Mutating a nanobody against a Conyzicola lipoprotein

The target is a lipoprotein from Conyzicola, or possibly one domain of it: MLVSALAASGCAPEGPKADEKPSPTATPLFASDEEALAAAEEAYAAYVQLTDAILAAGGSGIERLGEVAAGQQLRTDADEIGELATLGYRTVGQTTFSDFALQGYDRDGADGIAVVTAYVCEDVSGVDVLDANGISVVEVSRPDRAKYEVTFDSATPASSQLLVSLRQPWVEPEC

The starting nanobody, numbered sequentially along its chain, is: EVQLVESGGGVVQPGGSLRLSCVASRILSEDTFMAWYRQTPGNQRDWLATISSRGGTNYADSVKGRFTVSRDNAKNTVYLQMNSLRPEDTALYYCRDQYDPYWGQGTLVTVSS

Modelled complex:
């Protein structure tokens, strides 16, 4: 078949559309899963650091807990820290964590709830809990490490600052 | 769902004072954390102050010493007393129950000479 000069109409073939997905209804808080994971890990580090500091101070500074936690987790932590403070309990040592891994990032969520979910291994082997007389109340059976599924909300609409909104025990894989 | 209504905003001169109120549509739990935020056009909401369930307070550096958060559980209300106001305090002000993900509509504060 003759390929005539009639192709002079600019016949560069229209390539396939590389990505024909709907536009999101809101701008994503993070450009990638890697950025979302990094933000969640930073938020978790701040959460562990502040909760450790409040418990070490016997509950002093509990009014700051909303800087690192929200929702159900804020309620749970405030109740537990408040009860320990009433009993005169405090901690010594620092919680560490490892194996922080993304479970999911909700790029299309505009309400700031459950924006990131991640897995983490917490290590409390260096943490002691003392009663009002300075006597350890830690049971010998307390595991040194525990895995959690952690959910993060955004601090405010469209904010990339994350807060811990739920921590649930998770069993697999074990730490 | 708790609906929160902010009020008490208005126009004030630099150095002036205002008291904002945050009234909940249902009785707030005595053990909830309440916080104040503000937002200027084109920016994210900034945290200003928190009052915890035990009555302890915490403030952002930008407002410490000038703003005071308090609560009156009998009136189901949280207050933000704002003193020594500056033009940079001009913003839409919000309150939030930190146990709850919902926001009110805010109240506008304008500080201008």
């Amino acid at each position: 078949m003759l390929v005539s000069a009639l192709a002079a109409s600019g016949c560069a073939p229209e390539g396939p559309k590389a990505d024909e997905k709907p536009s999101p209804t809101a701008t994503p808080l993070f450009a990638s899963d890697e950025e979302a994971l990094a933000a969640a890990e930073e938020a978790y580090a701040a959460y562990v650091q502040l909760t450790d500091a409040i418990l070490a101070a016997g509950g002093s500074g509990i009014e700051r807990l909303g800087e690192v936690a929200a929702g159900q987790q804020l309620r749970t932590d405030a109740d537990e820290i408040g009860e320990l403070a009433t009993l005169g309990y405090r901690t010594v040592g620092q919680t560490t964590f490892s194996d922080f891994a993304l479970q999911g990032y909700d790029r299309d969520g505009a309400d700031g709830i459950a924006v990131v979910t991640a897995y983490v291994c917490e290590d409390v082997s260096g943490v002691d809990v003392l009663d009002a007389n300075g006597i350890s109340v830690v049971e010998v059976s307390r595991p040194d490490r525990a895995k959690y599924e952690v959910t993060f909300d955004s601090a405010t609409p469209a904010s990339s600052q994350l807060l811990v909104s739920l921590r649930q025990p998770w069993v697999e894989p074990e730490c | 769902e708790v609906q929160l209504v902010e009020s008490g905003g208005g126009v004030v001169q630099p150095g002036g004072s205002l008291r904002l109120s945050c009234v909940a549509s249902r009785i707030l739990s005595e053990d909830t954390f309440m916080a104040w935020y503000r937002q200027t056009p084109g920016n994210q909401r900034d945290w200003l102050a928190t009052i915890s369930s035990r009555g302890g307070t915490n403030y952002a550096d930008s407002v410490k010493g000038r703003f005071t958060v308090s609560r009156d559980n009998a009136k189901n209300t949280v207050y933000l007393q704002m003193n020594s106001l500056r033009p940079e305090d001009t913003a839409l002000y919000y309150c939030r129950d930190q146990y709850d993900p919902y926001w009110g509509q805010g109240t506008l504060v304008t500080v201008s000479s």

All structures and outcomes here are computed, so each verdict comes from a model and none from an experiment.

In round 1, D100Y is likely, relative to the starting design, to be highly detrimental to binding. The binder's D100, in CDR3, has no lasting contact with the target, yet with tyrosine there the model cannot place the nanobody reliably. No lost contact explains this, though the aspartate may help shape its loop. The starting design remains the running best.

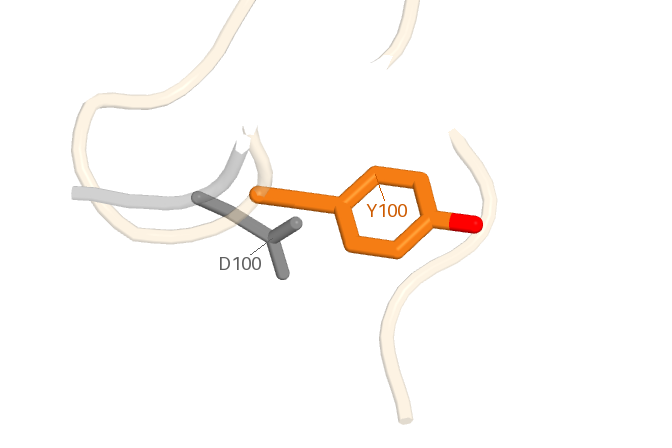
D100Y laid onto the earlier pose, with the old side chain gray and the new one orange; target residues, blue in these close-ups, are too distant to be drawn here. The close-ups each come from a single predicted structure, whose polar contacts are dashed; the description keeps to bonds found in a majority of the models.

In round 2, Q98Y sharply lowers predicted binding. Q98, in CDR3, forms a backbone-to-backbone hydrogen bond with the target's G71, and the mutant has no dependable docking position. Tyrosine has the same backbone atoms, so its ring may simply be hard to accommodate while that bond is made. Q98 stays.

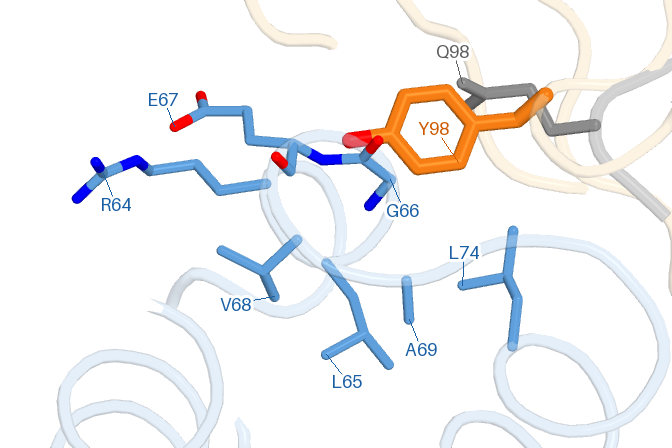
Q98Y laid onto the earlier pose, with target residues R64 through A69 and L74.

In round 3, G56L appears in this model to leave the binder much worse at binding. G56, in CDR2, only grazes the target's E63, and with leucine the binding mode becomes uncertain. Replacing glycine adds bulk and restricts the backbone, either of which might trouble the loop in this sequence. The mutation is dropped.

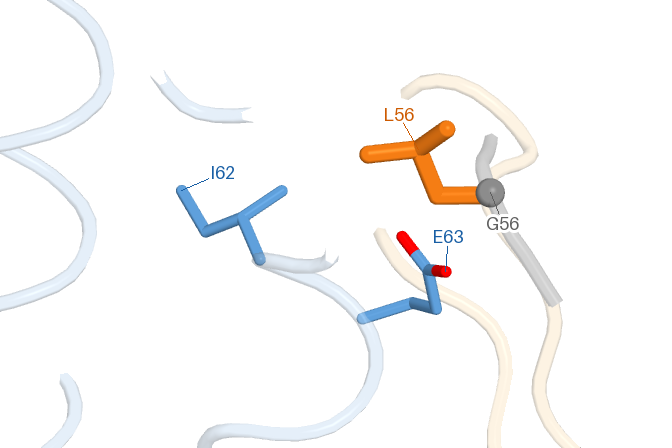
G56L laid onto the earlier pose, with target residues I62 and E63.

In round 4, the predicted consequence of P101N is weakened binding. The CDR3 proline rests against the target's I113, while the asparagine variant cannot be positioned with confidence. Proline offers a nonpolar ring and a stiff backbone, and a flexible polar residue plausibly gives up both advantages. P101 is retained.

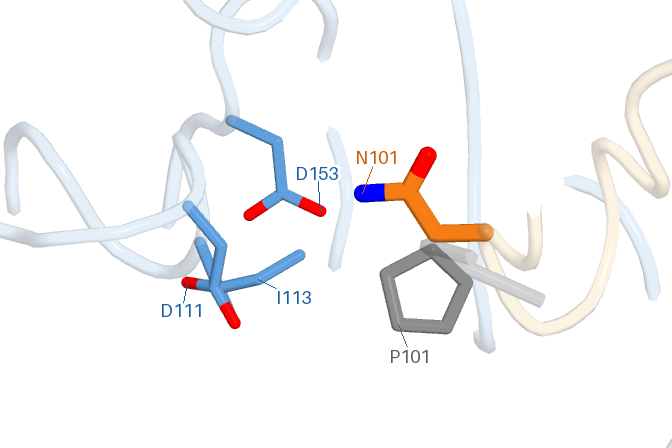
P101N with target residues D111, I113 and D153.

In round 5, under D31S, modelled binding is far worse. D31, in CDR1, lies near the target's D79, so serine might be expected to relieve repulsion between like charges. Instead the model finds no convincing complex. The contacts do not explain why, and the aspartate stays.

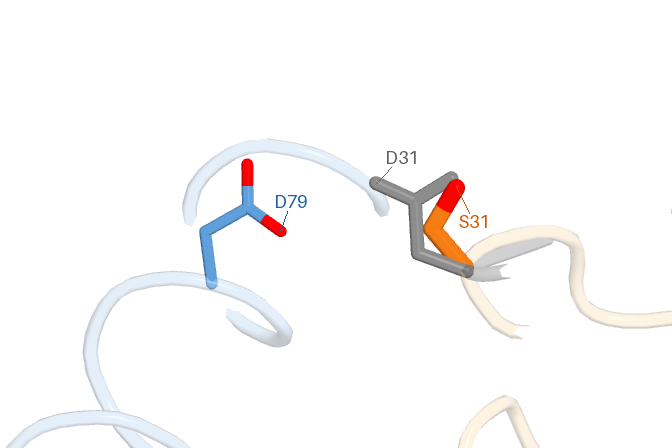
D31S laid onto the earlier pose, with target residue D79.

In round 6, the likely effect of G56L with Q98Y is that binding gets much weaker. The original residues brush the target's E63 and bond to its G71, respectively, and the double mutant has no reliable placement. Each mutation has already fared badly alone, and neither compensates for the other. The running best is unchanged.

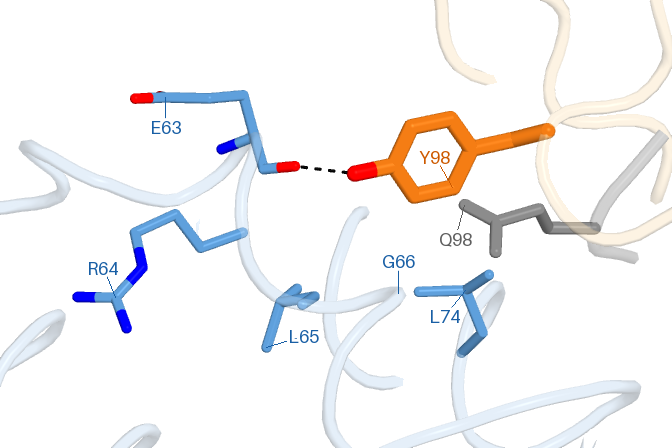
Q98Y with target residues E63, R64, L65, G66 and L74.

In round 7, D31E with F33Y is likely to be very harmful to binding. Both lie in CDR1, where D31 is near the target's D79 and F33 nestles among its helical residues I62, E63, L65, L74 and A78. The mutant's position is unresolved. Glutamate keeps the like charge and tyrosine brings a hydroxyl to a largely nonpolar patch, but this round cannot separate their effects. Both are discarded.

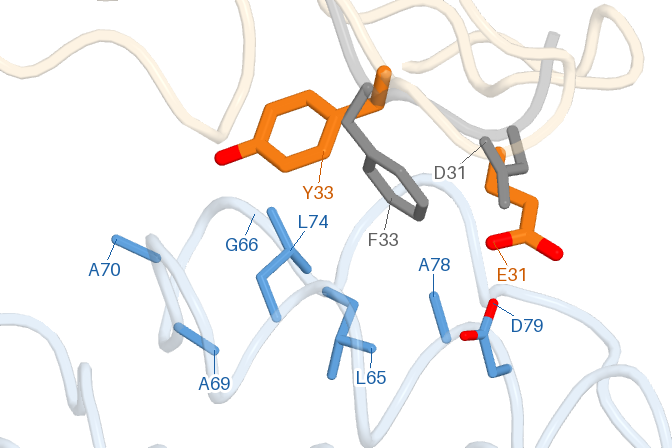
F33Y and D31E laid onto the earlier pose, with target residues including L65, L74, A78 and D79.

In round 8, G56N with Y99W greatly lowers predicted binding. G56 has only its glancing contact with the target's E63, whereas Y99, in CDR3, lies against the target's L74 and R75. After mutation the model settles on no trustworthy arrangement. Tryptophan may be too large for that surface, or asparagine may disturb CDR2. Neither is kept.

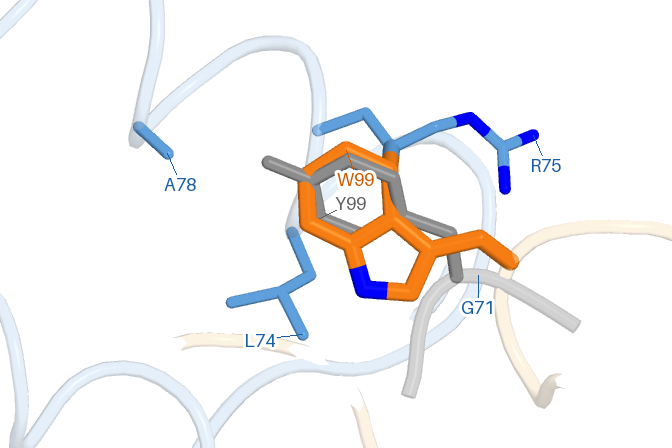
Y99W with target residues G71, L74, R75 and A78.

In round 9, N58S with Q98L appears to leave the binder far worse at binding in this model. N58, in CDR2, touches the target's E63 and R64 and hydrogen bonds to its E67, while Q98 makes the backbone bond to G71. The mutant cannot be docked convincingly. Serine has less reach and leucine removes a polar amide, so either could contribute. The starting design still stands.

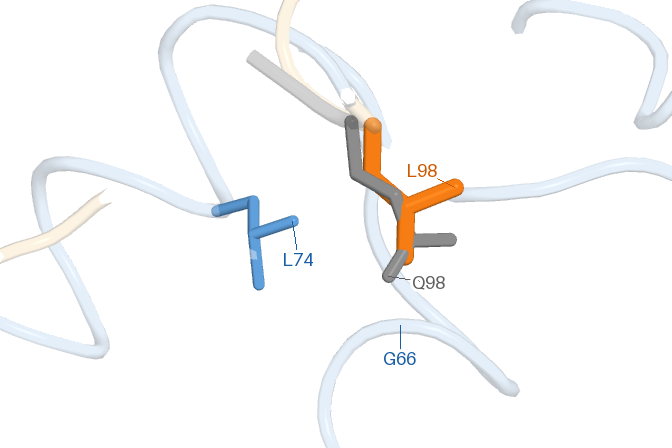
Q98L with target residues G66 and L74.

In round 10, the computed consequence of S52V with G56L is greatly strengthened binding. In CDR2, V52 leans on the target's E63 as the serine did, and L56 lightly touches I62 as well as E63. Elsewhere, the binder's framework residue Q44 gains a hydrogen bond to the backbone of the target's A158.

These modest contact changes do not fully explain so large a gain. Valine and leucine may together present a better nonpolar surface to I62 and the carbon stem of E63. Since G56L alone fares badly, valine evidently matters in this pairing, but S52V is not tested alone and cannot take all the credit. The double mutant becomes the running best.

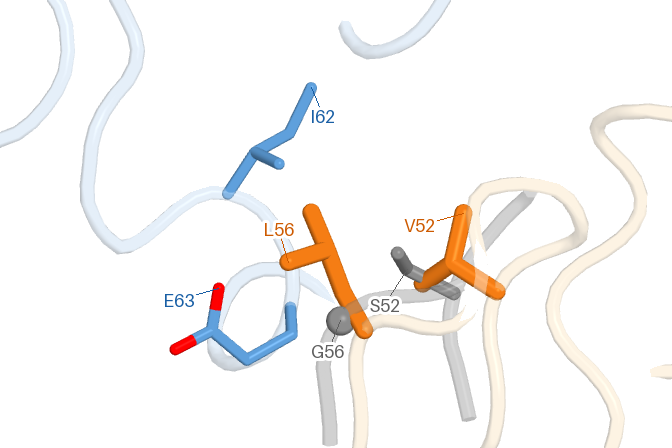
S52V and G56L with target residues I62 and E63.

In round 11, under R54D with N58S, predicted binding is essentially unaffected. R54, in CDR2, touched the target's I62 in the starting design but has no persistent contact in the running best, and neither does D54. S58 loses the hydrogen bond to the target's E67 and only skims E63. That bond therefore seems dispensable here, unless the charge reversal offsets its loss. With no clear gain, the pair is not adopted.

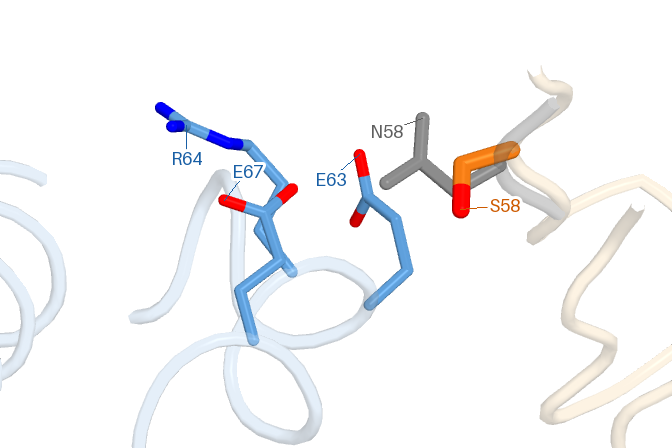
N58S with target residues E63, R64 and E67.

In round 12, the likely effect of T57D is that binding gets far weaker. Both threonine and aspartate make only marginal contact with the target's E63 from this CDR2 position, but the nanobody shifts and its N58 loses the bond to the target's E67. Given round 11, that loss alone is an unlikely explanation. A new negative charge near an acidic helix may be what displaces the binder. T57 stays.

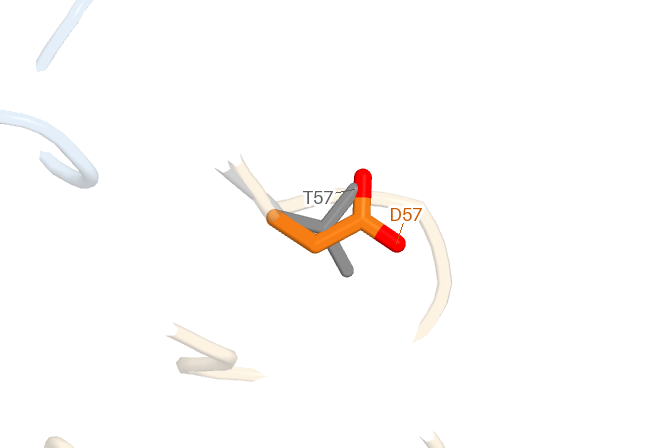
T57D, with no target residue near enough to be drawn.

In round 13, L56M with T57P is likely, relative to the running best, to be strongly detrimental to binding. M56 keeps a faint contact with the target's E63 but loses leucine's touch on I62, and P57 no longer reaches E63 consistently. Proline may distort CDR2, although methionine could share the blame. Both mutations are set aside.

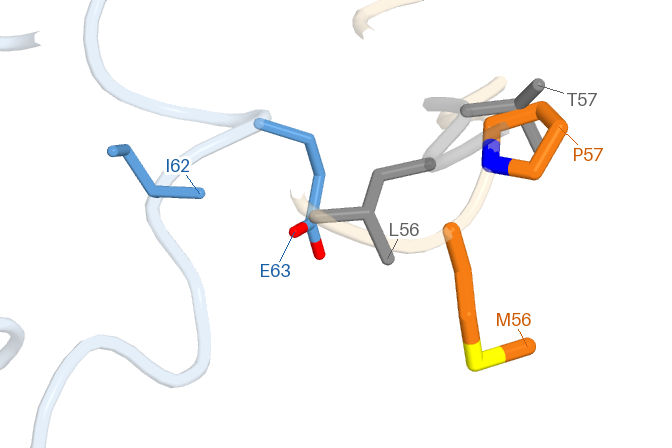
L56M and T57P with target residues I62 and E63.

In round 14, R96K raises predicted binding. The CDR3 arginine hydrogen bonds to the backbone of the target's A155, whereas lysine has no regular target contact, so the contacts do not account for the gain. Lysine keeps the positive charge on a slimmer side chain, which might let its neighbours settle more comfortably. R96K joins S52V and G56L in the running best.

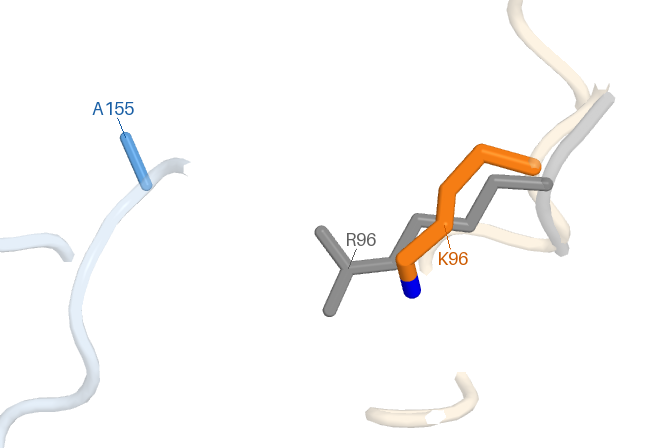
R96K with target residue A155.

In round 15, S53G with Q98Y appears in this model to leave the binder much poorer at binding. S53, in CDR2, has no sustained target contact, while Q98 still bonds to the backbone of the target's G71. The mutant's placement is unreliable. Q98Y is the likelier cause, given round 2, though glycine could also loosen CDR2. Neither is carried forward.

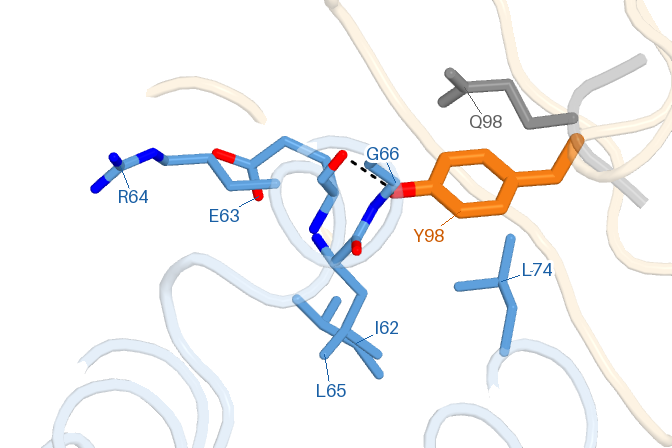
Q98Y with target residues I62 through G66 and L74.

In round 16, the predicted consequence of F33S is severely weakened binding. The phenylalanine ring sits against the target's I62, E63, L65, L74 and A78, and with serine no credible complex emerges. A small polar side chain would presumably leave this mostly hydrophobic patch unfilled. F33 is kept.

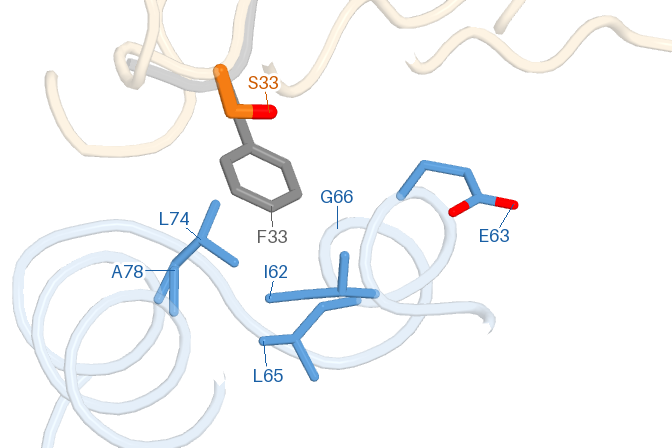
F33S laid onto the earlier pose, with target residues I62, E63, L65, G66, L74 and A78.

In round 17, under F33Y, modelled binding is far worse. Tyrosine preserves the ring that meets the target's patch around L65 and L74, yet the model again cannot seat the binder. The added hydroxyl may crowd the site or be buried without a partner. This also shows that F33Y can do harm without the D31E that accompanied it in round 7. The running best stands.

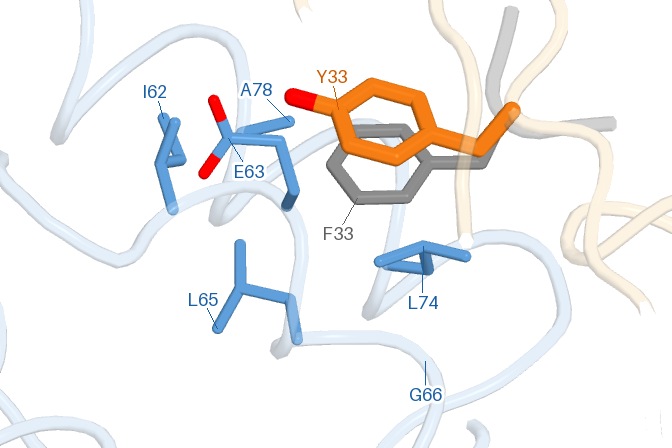
F33Y with target residues I62, E63, L65, G66, L74 and A78.

The best design overall carries S52V, G56L and R96K. It is predicted to bind far better than the starting nanobody, and its interface is modelled with confidence.

Its sequence is: EVQLVESGGGVVQPGGSLRLSCVASRILSEDTFMAWYRQTPGNQRDWLATIVSRGLTNYADSVKGRFTVSRDNAKNTVYLQMNSLRPEDTALYYCKDQYDPYWGQGTLVTVSS

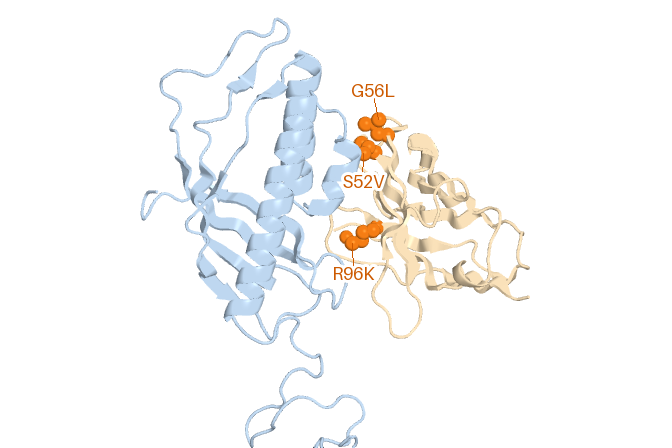
The whole final complex, with the target pale blue, the binder pale orange and the side chains that differ from the start as orange spheres.

Against this target, the predictions favor phenylalanine at binder position 33, covering the helical patch of I62, E63, L65, L74 and A78. In CDR2 they favor the nonpolar pair V52 and L56 near the target's E63, with threonine retained at 57. N58 supplies a hydrogen bond to the target's E67, though positions 54 and 58 tolerate a joint change.

In CDR3, the favored design has lysine at 96, glutamine at 98 making the backbone bond to the target's G71, tyrosine at 99 against L74 and R75, and P101 and Y102 against I113. The framework meets a target loop, with the binder's Y37, R45 and W103 gathered around T156 and P157 and its Q44 beside S159. These framework residues and Y102 are never mutated, so their preferences remain untested.

The predictions argue against serine or tyrosine at 33, tyrosine at 98 or 100, aspartate at 57, asparagine at 101, and leucine at 56 without valine at 52. They also favor leaving D31 in place despite the like charge nearby. An apparent flaw in a modelled contact is not always worth removing, and a hydrogen bond is not always worth keeping.